# Mutating a minibinder against a fumarylacetoacetate hydrolase family protein

Our target was a fumarylacetoacetate hydrolase family protein from Actinomycetes.

Target sequence: MRLGCIDGEAVLIRDDRYAGLAEPSAQRFATPGLVYGDWPGFLAWAAREPDLPWHRLDPKRLQAPVPVPGQVFGVGLNFHDHLAENGRAGTRPLPLTFTKFPSCITGPYDDVEIPLGGVDYEVELVLVIGRHADRVPADRAWDHIAGLTVGQDLSARGVQQGGQLSLAKSFRGFAPIGPWVTTPDELPDRDALDLRCWVNGELLQDGTTKDMVHNVPELIAFLSTVTPLRPGDLVFTGTPAGVGFFRTPQKFLAPADVVRSEIPGLGVIENRCIAPAAPGPYDQALGALAPRPPQPA

Starting minibinder: MDEEERERLIKRIERFIKKFEKNLRYYKENPGEDSPFLIKMLKNLIKFLKKLLDYVKKNPDDPDLLALIDHFLDLMG

This is the structural model for those sequences.
Amino acid sequence: MRLGCIDGEAVLIRDDRYAGLAEPSAQRFATPGLVYGDWPGFLAWAAREPDLPWHRLDPKRLQAPVPVPGQVFGVGLNFHDHLAENGRAGTRPLPLTFTKFPSCITGPYDDVEIPLGGVDYEVELVLVIGRHADRVPADRAWDHIAGLTVGQDLSARGVQQGGQLSLAKSFRGFAPIGPWVTTPDELPDRDALDLRCWVNGELLQDGTTKDMVHNVPELIAFLSTVTPLRPGDLVFTGTPAGVGFFRTPQKFLAPADVVRSEIPGLGVIENRCIAPAAPGPYDQALGALAPRPPQPA
Amino acid sequence: MDEEERERLIKRIERFIKKFEKNLRYYKENPGEDSPFLIKMLKNLIKFLKKLLDYVKKNPDDPDLLALIDHFLDLMG
């Protein structure tokens, strides 16, 4: 099953078609919030194969499939190849964890403002929580996951260098997700997914979830020991090697760049980088070292 | 602190300094719109890392602070 969002409405996705859940027979599930708010009820309803009108999908109408998550967790240094490019000897005994502010979530094809600050790309597998999880053992973790989606953990490295990890990752639009949520039964192997990121057609990240230091069950077990995970919460599970910060020369996003992110089986997201509508806090702190071109009205 | 762990931290800091010095030269030789910010960021990071390196080489008796330095390096990317 694939679940998207169009004009605030929850939609089922099949091939090049969608079915809206605001239909009278489906309206108890009309929005993503309503779907995840009763995930077991939704699965039971969908399993009866309700007769819905199907329409041609224009992919540009797709919004973030979980537009208003309650919590957004991020996990850092969770791929062995990414640890190696950081120069980290050995692994962390506990996952490096941070938050992205829920207001930074944006859609699979939305433009993203790129402030000054050395903005970096990070393709990530994103988990969507479907059932309340509190102190869940790892062997039950998948029972609490509604599905998977593609995400970008965009990061302002200059802000990050000051120890402001969550702020650096939470500028408006810094969490593109989508194109939809895919339920795990749609995947031949939910534990072995490839992650790829291109900038302007150049392949910059090419990794696999088989390289995770802490796998999906271990992340859910750990996080749910710290705090309850709720339906509609998101978990960004880490990024593979190839981030711009560790390249020589460093490679950061600029206006007009296009970031393409793919996880085969989950789909593709693609975001165009644009100049900010107004000067940011780093422009002011640097005394307007380089004024930005104004965006077209 | 284990001497092996201290030597690993020294090597880690030295790797960062070398990489950032190379990047600093690149931005000075290839200026762009973000280059003034990136040059300032890299200069500050290199200066800070050189002080940490000197501290770690001279002060092996502070294992808690060395562990915090290692954690700070984890946050950089």

Every structure and binding outcome here was estimated by computation, and none was measured.

## Round 1: Arg12→Glu, Lys22→Glu and Lys40→Tyr

For this triple variant, predicted affinity fell sharply relative to the starting design, our first working design. On the binder's first helix, Arg12 had hydrogen-bonded to target Asn86, and Lys22 had rested against target Thr248. Lys40, on the second helix, had no stable partner. Glutamate might have suited the target's positive Arg88, close to position 12, but the variant could not be placed reliably, so we could not single out a cause.

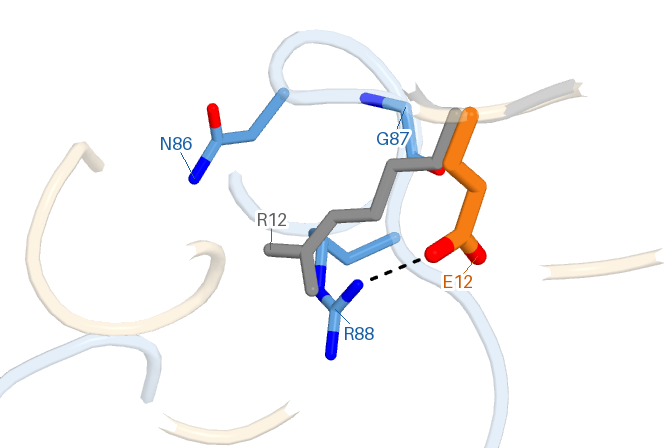
Arg12→Glu beside target Asn86, Gly87 and Arg88, with the old side chain gray, the new one orange and target residues blue. The close-ups each come from a single predicted structure, whose polar contacts are dashed; the description keeps to bonds found in a majority of the models.

## Round 2: Met76→Tyr

Next came Met76→Tyr, and predicted affinity worsened greatly. Met76, in the binder's tail, had packed against target Phe245. With tyrosine there was no trustworthy model of the complex. Perhaps a rigid ring with a polar tip could not fit where flexible, nonpolar methionine had.

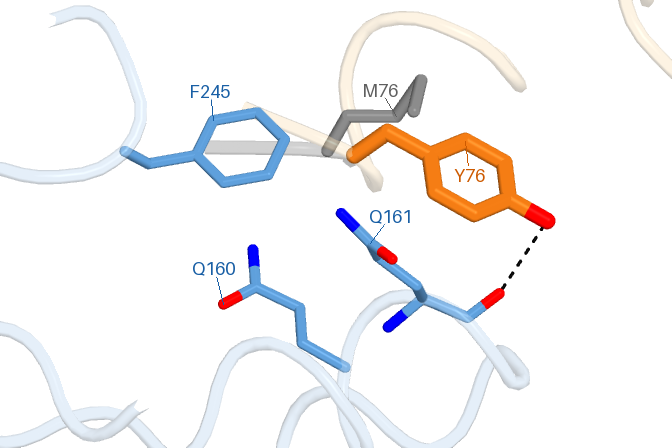
Met76→Tyr with target Gln160, Gln161 and Phe245.

## Round 3: Glu33→Ala and Met76→Lys

When we examined binding for this pair, the prediction was a loss relative to the working design. The binder's loop residue Glu33 had only grazed target Pro293. Lysine at 76 kept methionine's flexibility but put a charge where the side chain had met target Phe245. That was a plausible cost, although the variant's placement was too uncertain to show it.

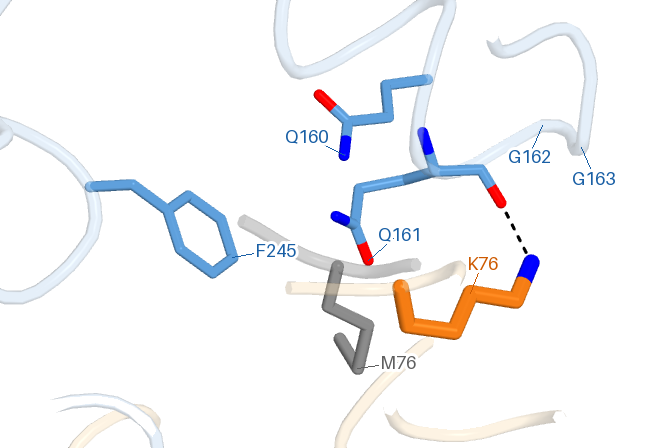
Met76→Lys with target Gln160, Gln161, Gly163 and Phe245.

## Round 4: Phe16→Leu, Tyr26→Glu and Leu42→Phe

For this variant, modelled affinity dropped. Both aromatic residues on the binder's first helix had been packing: Phe16 against target Asn86 and Phe246, and Tyr26 against target Pro249. The smaller leucine hardly reached its partners, and glutamate held none. Phe42 pressed more closely on target Gln250, while binder Asn23 lost its hydrogen bond to that residue's backbone. New hydrogen bonds elsewhere apparently did not make up for the losses.

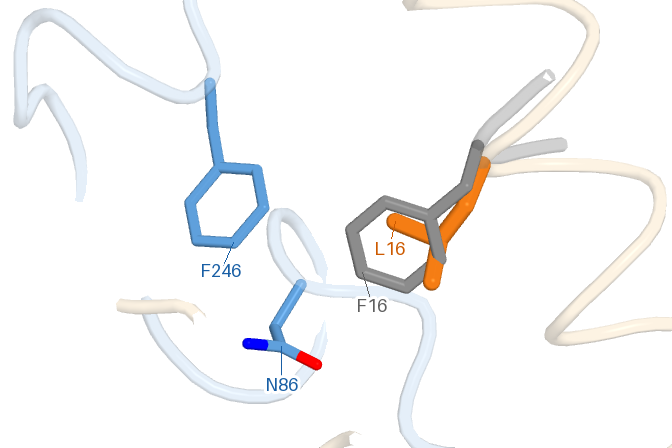
Phe16→Leu with target Asn86 and Phe246.

## Round 5: Phe20→Tyr and Met41→Leu

With Phe20→Tyr and Met41→Leu, computed affinity worsened. The binder's Phe20 had lain against target Phe245, and Met41 had brushed target Gly158 and Gln250. Adding a hydroxyl or branching a side chain can disturb close packing, but without a dependable structure we could not tell whether either had.

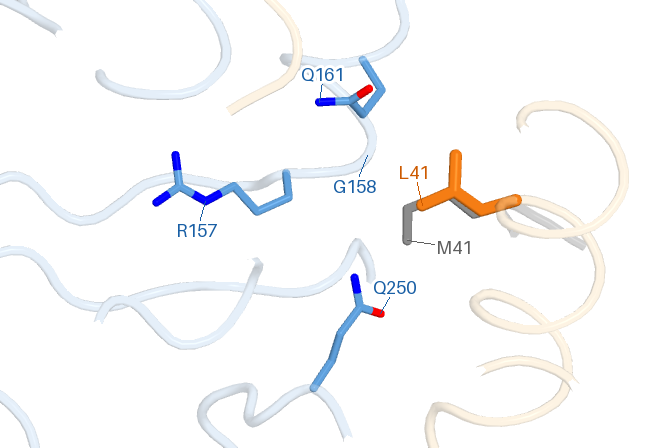
Met41→Leu with target Arg157, Gly158, Gln161 and Gln250.

## Round 6: Glu33→Ala

For Glu33→Ala alone, the binding prediction was parity with the working design. The faint contact with target Pro293 disappeared at no evident cost. That pointed to Met76→Lys as the likelier cause of the loss in round 3.

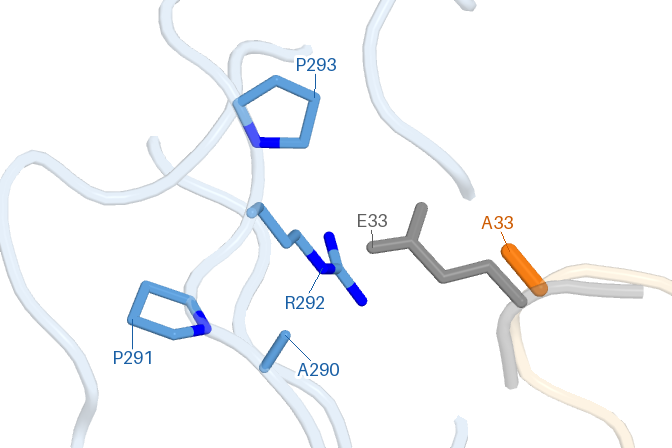
Glu33→Ala with target Ala290, Pro291, Arg292 and Pro293.

## Round 7: Arg8→Leu, Arg12→Ile and Leu42→Phe

For this combination, predicted affinity fell. The binder's Arg8 had reached target Ala89, whereas leucine did not. Isoleucine at 12 could not replace arginine's hydrogen bond to target Asn86 and only skimmed target Gly87. This exposed stretch of the target may prefer long, polar partners. But Phe42 again packed on target Gln250, and binder Asn23 again lost its bond there, so the blame could have been shared.

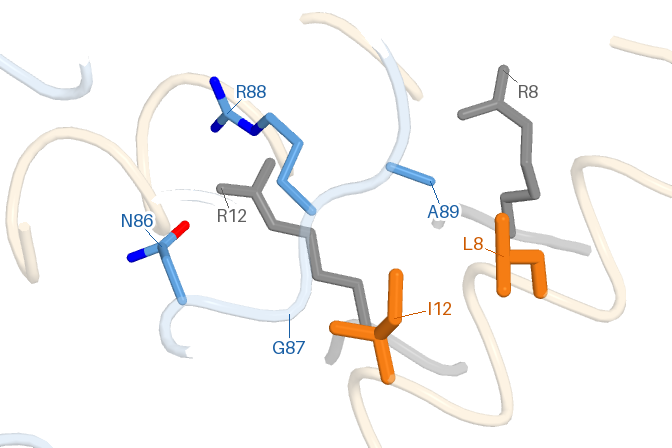
Arg12→Ile and Arg8→Leu with target Asn86, Gly87, Arg88 and Ala89.

## Round 8: Leu45→Asn

Then came Leu45→Asn, and expected affinity was maintained. On the binder's second helix, leucine had packed against target Gln161, and asparagine hydrogen-bonded to it instead. Glutamine offers both a nonpolar stem and a polar tip, so this looked like an even trade.

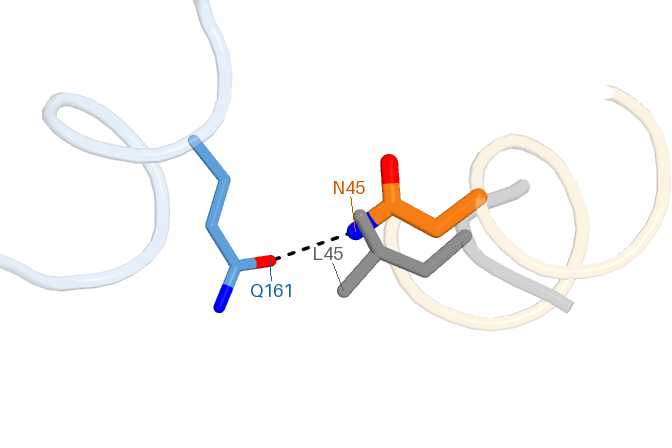
Leu45→Asn with target Gln161.

## Round 9: Leu42→Ser

For Leu42→Ser, modelled binding came out about equal to the working design. Leucine had made only slight contact with target Gln250, and serine had no lasting partner. Binder Asn23 and Tyr27 lost contacts with target Gln250, while binder Lys19 gained a hydrogen bond to target Thr248. So losing the Asn23 bond was not always costly.

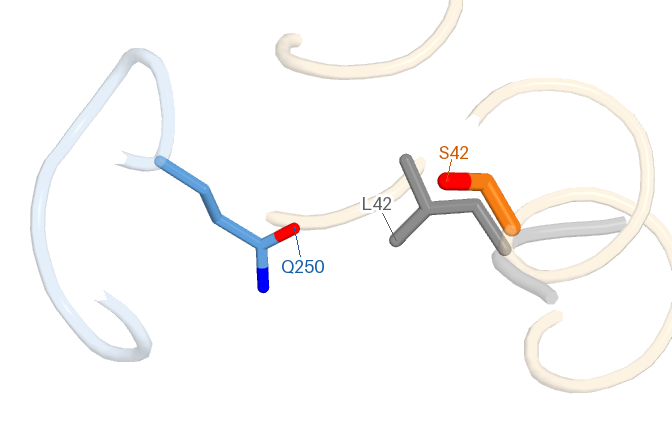
Leu42→Ser with target Gln250.

## Round 10: Phe20→Tyr and Phe37→Leu

For this double variant, computed affinity declined. Tyr20 still packed on target Phe245, but binder Met76 no longer did. At position 37, on the second helix, leucine kept target Leu286 and exchanged target Gly117 for Leu289. Both variants carrying Tyr20 had now fared worse, which cast suspicion on its hydroxyl, though it was never tried alone.

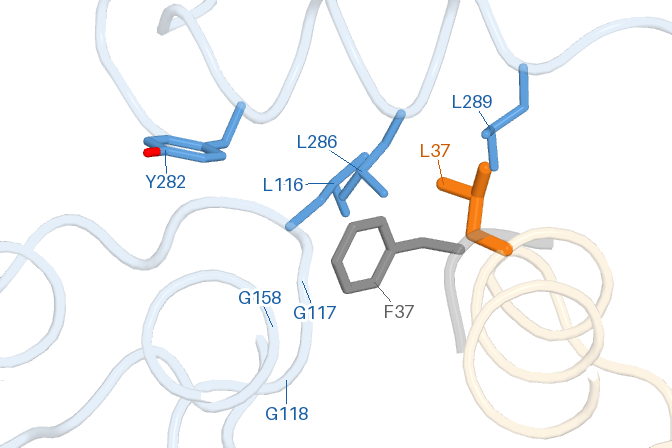
Phe37→Leu with target Leu116, Gly117, Gly118, Leu286 and Leu289.

## Round 11: Phe37→His

With Phe37→His, predicted affinity improved greatly, and this became the working design. Phenylalanine had rested on target Gly117 and Leu286, whereas histidine settled against target Leu116. Its neighbors joined in: binder Glu33 packed on that same leucine, and binder Asp34 hydrogen-bonded to the backbone of target Gly117 and Gly118.

Glycines leave their backbone accessible to polar partners. The smaller, more polar ring probably let this end of the helix sit where it could use them.

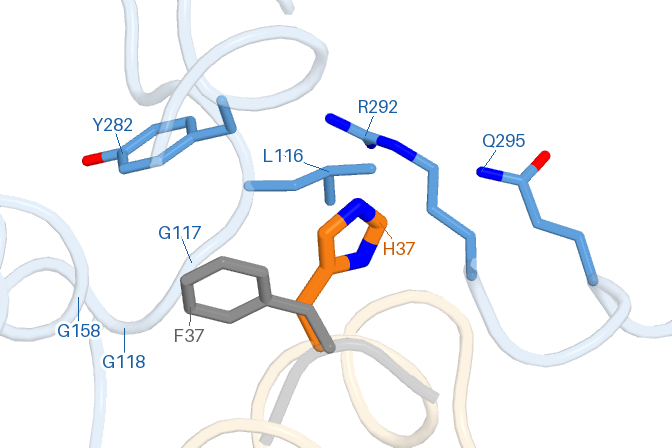
Phe37→His with target Leu116, Gly117, Gly118 and Tyr282.

## Round 12: Arg12→Gln, Leu52→Ala and Met76→Leu

For this trio, the binding prediction was a gain over the working design, and we carried all three forward. Arg12 had bonded to target Asn86 while sitting near the like charge of target Arg88. Neutral glutamine hydrogen-bonded to that arginine and to the backbone of target Gly87, plausibly easing repulsion while staying polar.

Leu76 kept the tail nonpolar and packed on target Phe246 in place of Phe245. Position 52 had no consistent target contact before or after. We could not divide the credit among them.

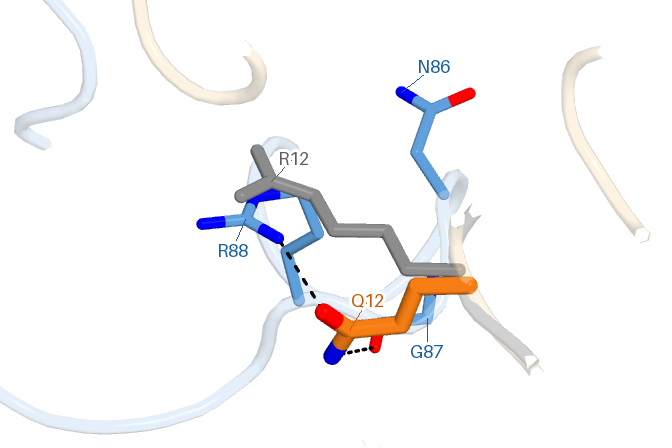
Arg12→Gln with target Asn86, Gly87 and Arg88.

## Round 13: Leu65→Glu and Asp70→Gln

For these two mutations on the binder's third helix, expected affinity rose, and both entered the working design. Leu65 had no regular partner, and glutamate only brushed target Pro294. Asp70 had made a salt bridge and a backbone hydrogen bond with target Arg88, whereas glutamine simply packed against it.

Meanwhile, binder Gln12 moved its hydrogen bonds to target Asn86, and binder Arg8 regained target Ala89, a contact lost the round before. That rearrangement may have helped, but the contacts did not clearly explain the gain.

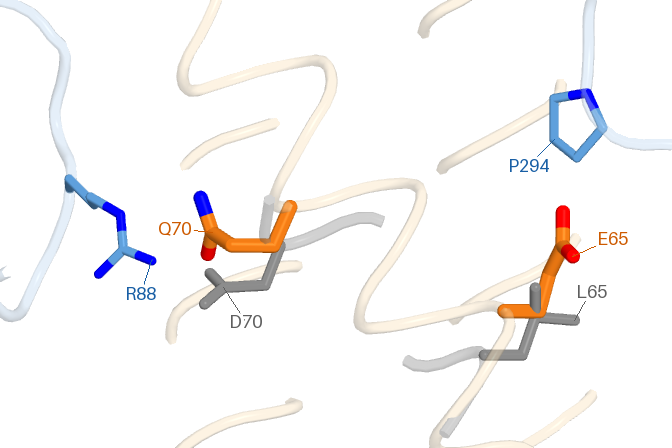
Asp70→Gln and Leu65→Glu with target Arg88 and Pro294.

## Round 14: Tyr55→Phe, Phe72→Tyr and Leu75→Ser

With these three mutations, modelled affinity held steady, and the working design stayed as it was. Phe55 extended its packing from target Pro294 to Gln295 and Pro296. Tyr72 kept target Pro291 and added a hydrogen bond to the backbone of target Gln161. Ser75 lost leucine's packing on target Leu96 but retained target Leu165 and the backbone bond with target Gln160. Gains and losses may have cancelled.

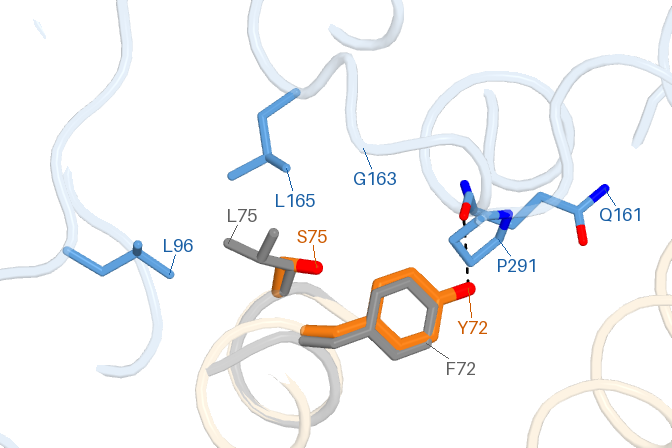
Leu75→Ser and Phe72→Tyr with target Leu96, Gln161, Leu165 and Pro291.

## Round 15: Lys19→Asn, Asn23→Ala and Leu73→Ala

For this set, computed binding showed a large loss relative to the working design. Lys19 had hydrogen-bonded to the backbone of target Phe246, apparently beyond asparagine's reach. Ala23 still packed on target Gln250 but had no amide to bond with its backbone. Ala73 lost the backbone bond to target Asn86, and the binder's tail also lost bonds to target Asn86 and Arg157. Loosening both the first helix and the tail probably proved too much.

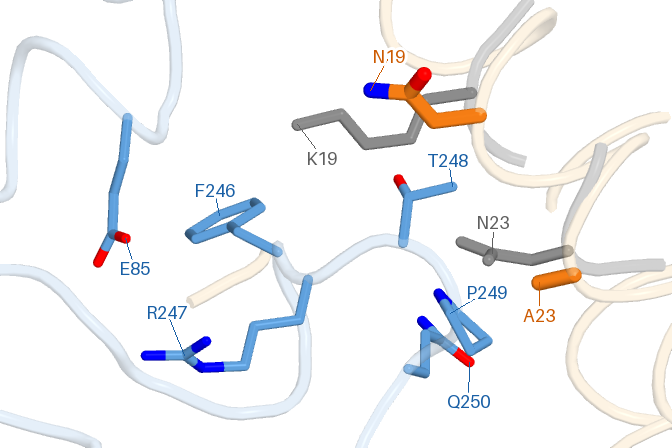
Asn23→Ala and Lys19→Asn with target Phe246, Thr248, Pro249 and Gln250.

## Round 16: Asn23→Ile and Asp74→Tyr

For this pair, predicted affinity fell steeply. Isoleucine could not make Asn23's side-chain hydrogen bond to target Gln250. On the third helix, Asp74 had packed on target Leu77 and formed salt bridges with target Arg88 and Arg92, and tyrosine replaced that charge with bulk. Either could have mattered, but no convincing bound structure emerged to separate them.

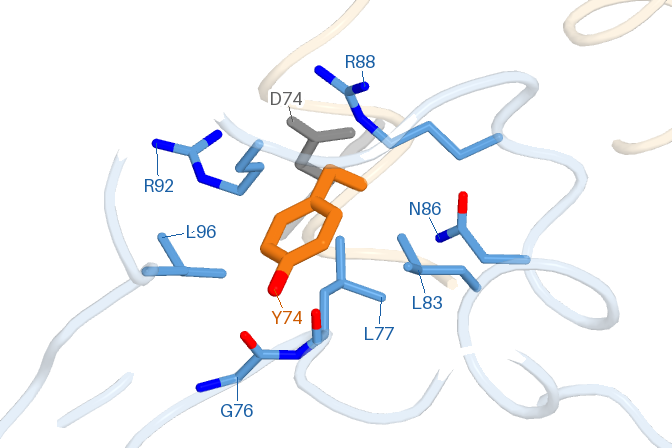
Asp74→Tyr, with the variant laid onto the earlier design's pose, among target Leu77, Asn86, Arg88 and Arg92.

## What the predictions favored

The best design was the one from round 13, carrying Arg12→Gln, Phe37→His, Leu52→Ala, Leu65→Glu, Asp70→Gln and Met76→Leu. Its interface was modelled with confidence, and it was predicted to bind far better than the starting design.

Final minibinder: MDEEERERLIKQIERFIKKFEKNLRYYKENPGEDSPHLIKMLKNLIKFLKKALDYVKKNPDDPDELALIQHFLDLLG

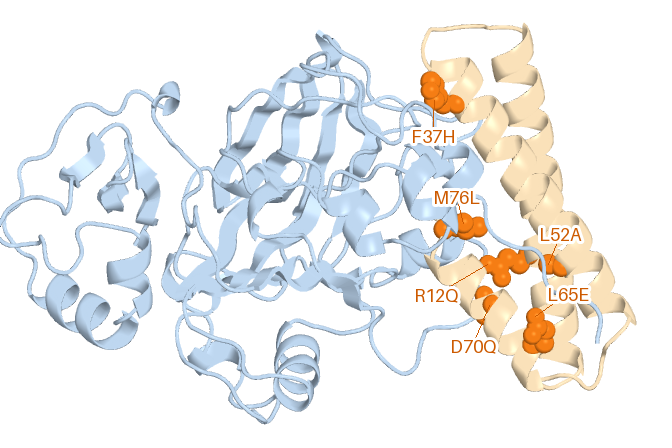
The whole final complex, with the target pale blue, the binder pale orange and side chains that differ from the start as orange spheres.

So what did this target want? The clearest predicted preference was for histidine over phenylalanine at binder position 37, against target Leu116, with binder Asp34 bonding to the adjacent glycines. Near target Asn86 and Arg88, the better designs had a neutral, polar side chain at binder position 12. They kept binder Asp74 facing target Arg88 and Arg92, while the salt bridge from position 70 was dispensable.

Around target Phe245 and Phe246, the predictions favored nonpolar partners: binder Phe16, Phe20 and a leucine or methionine at 76. They also favored keeping binder Lys19 and Asn23 for hydrogen bonds to the target's backbone, and Tyr26 against target Pro249, although these were only changed alongside other mutations. Binder Phe48, Tyr55 and Phe72 covered the target's proline-rich end.

The things to avoid, on these predictions, were tyrosine or lysine at binder position 76 and, less certainly, tyrosine at 20, phenylalanine at 42, glutamate or isoleucine at 12, and stripping the polar groups from 23 or the charge from 74.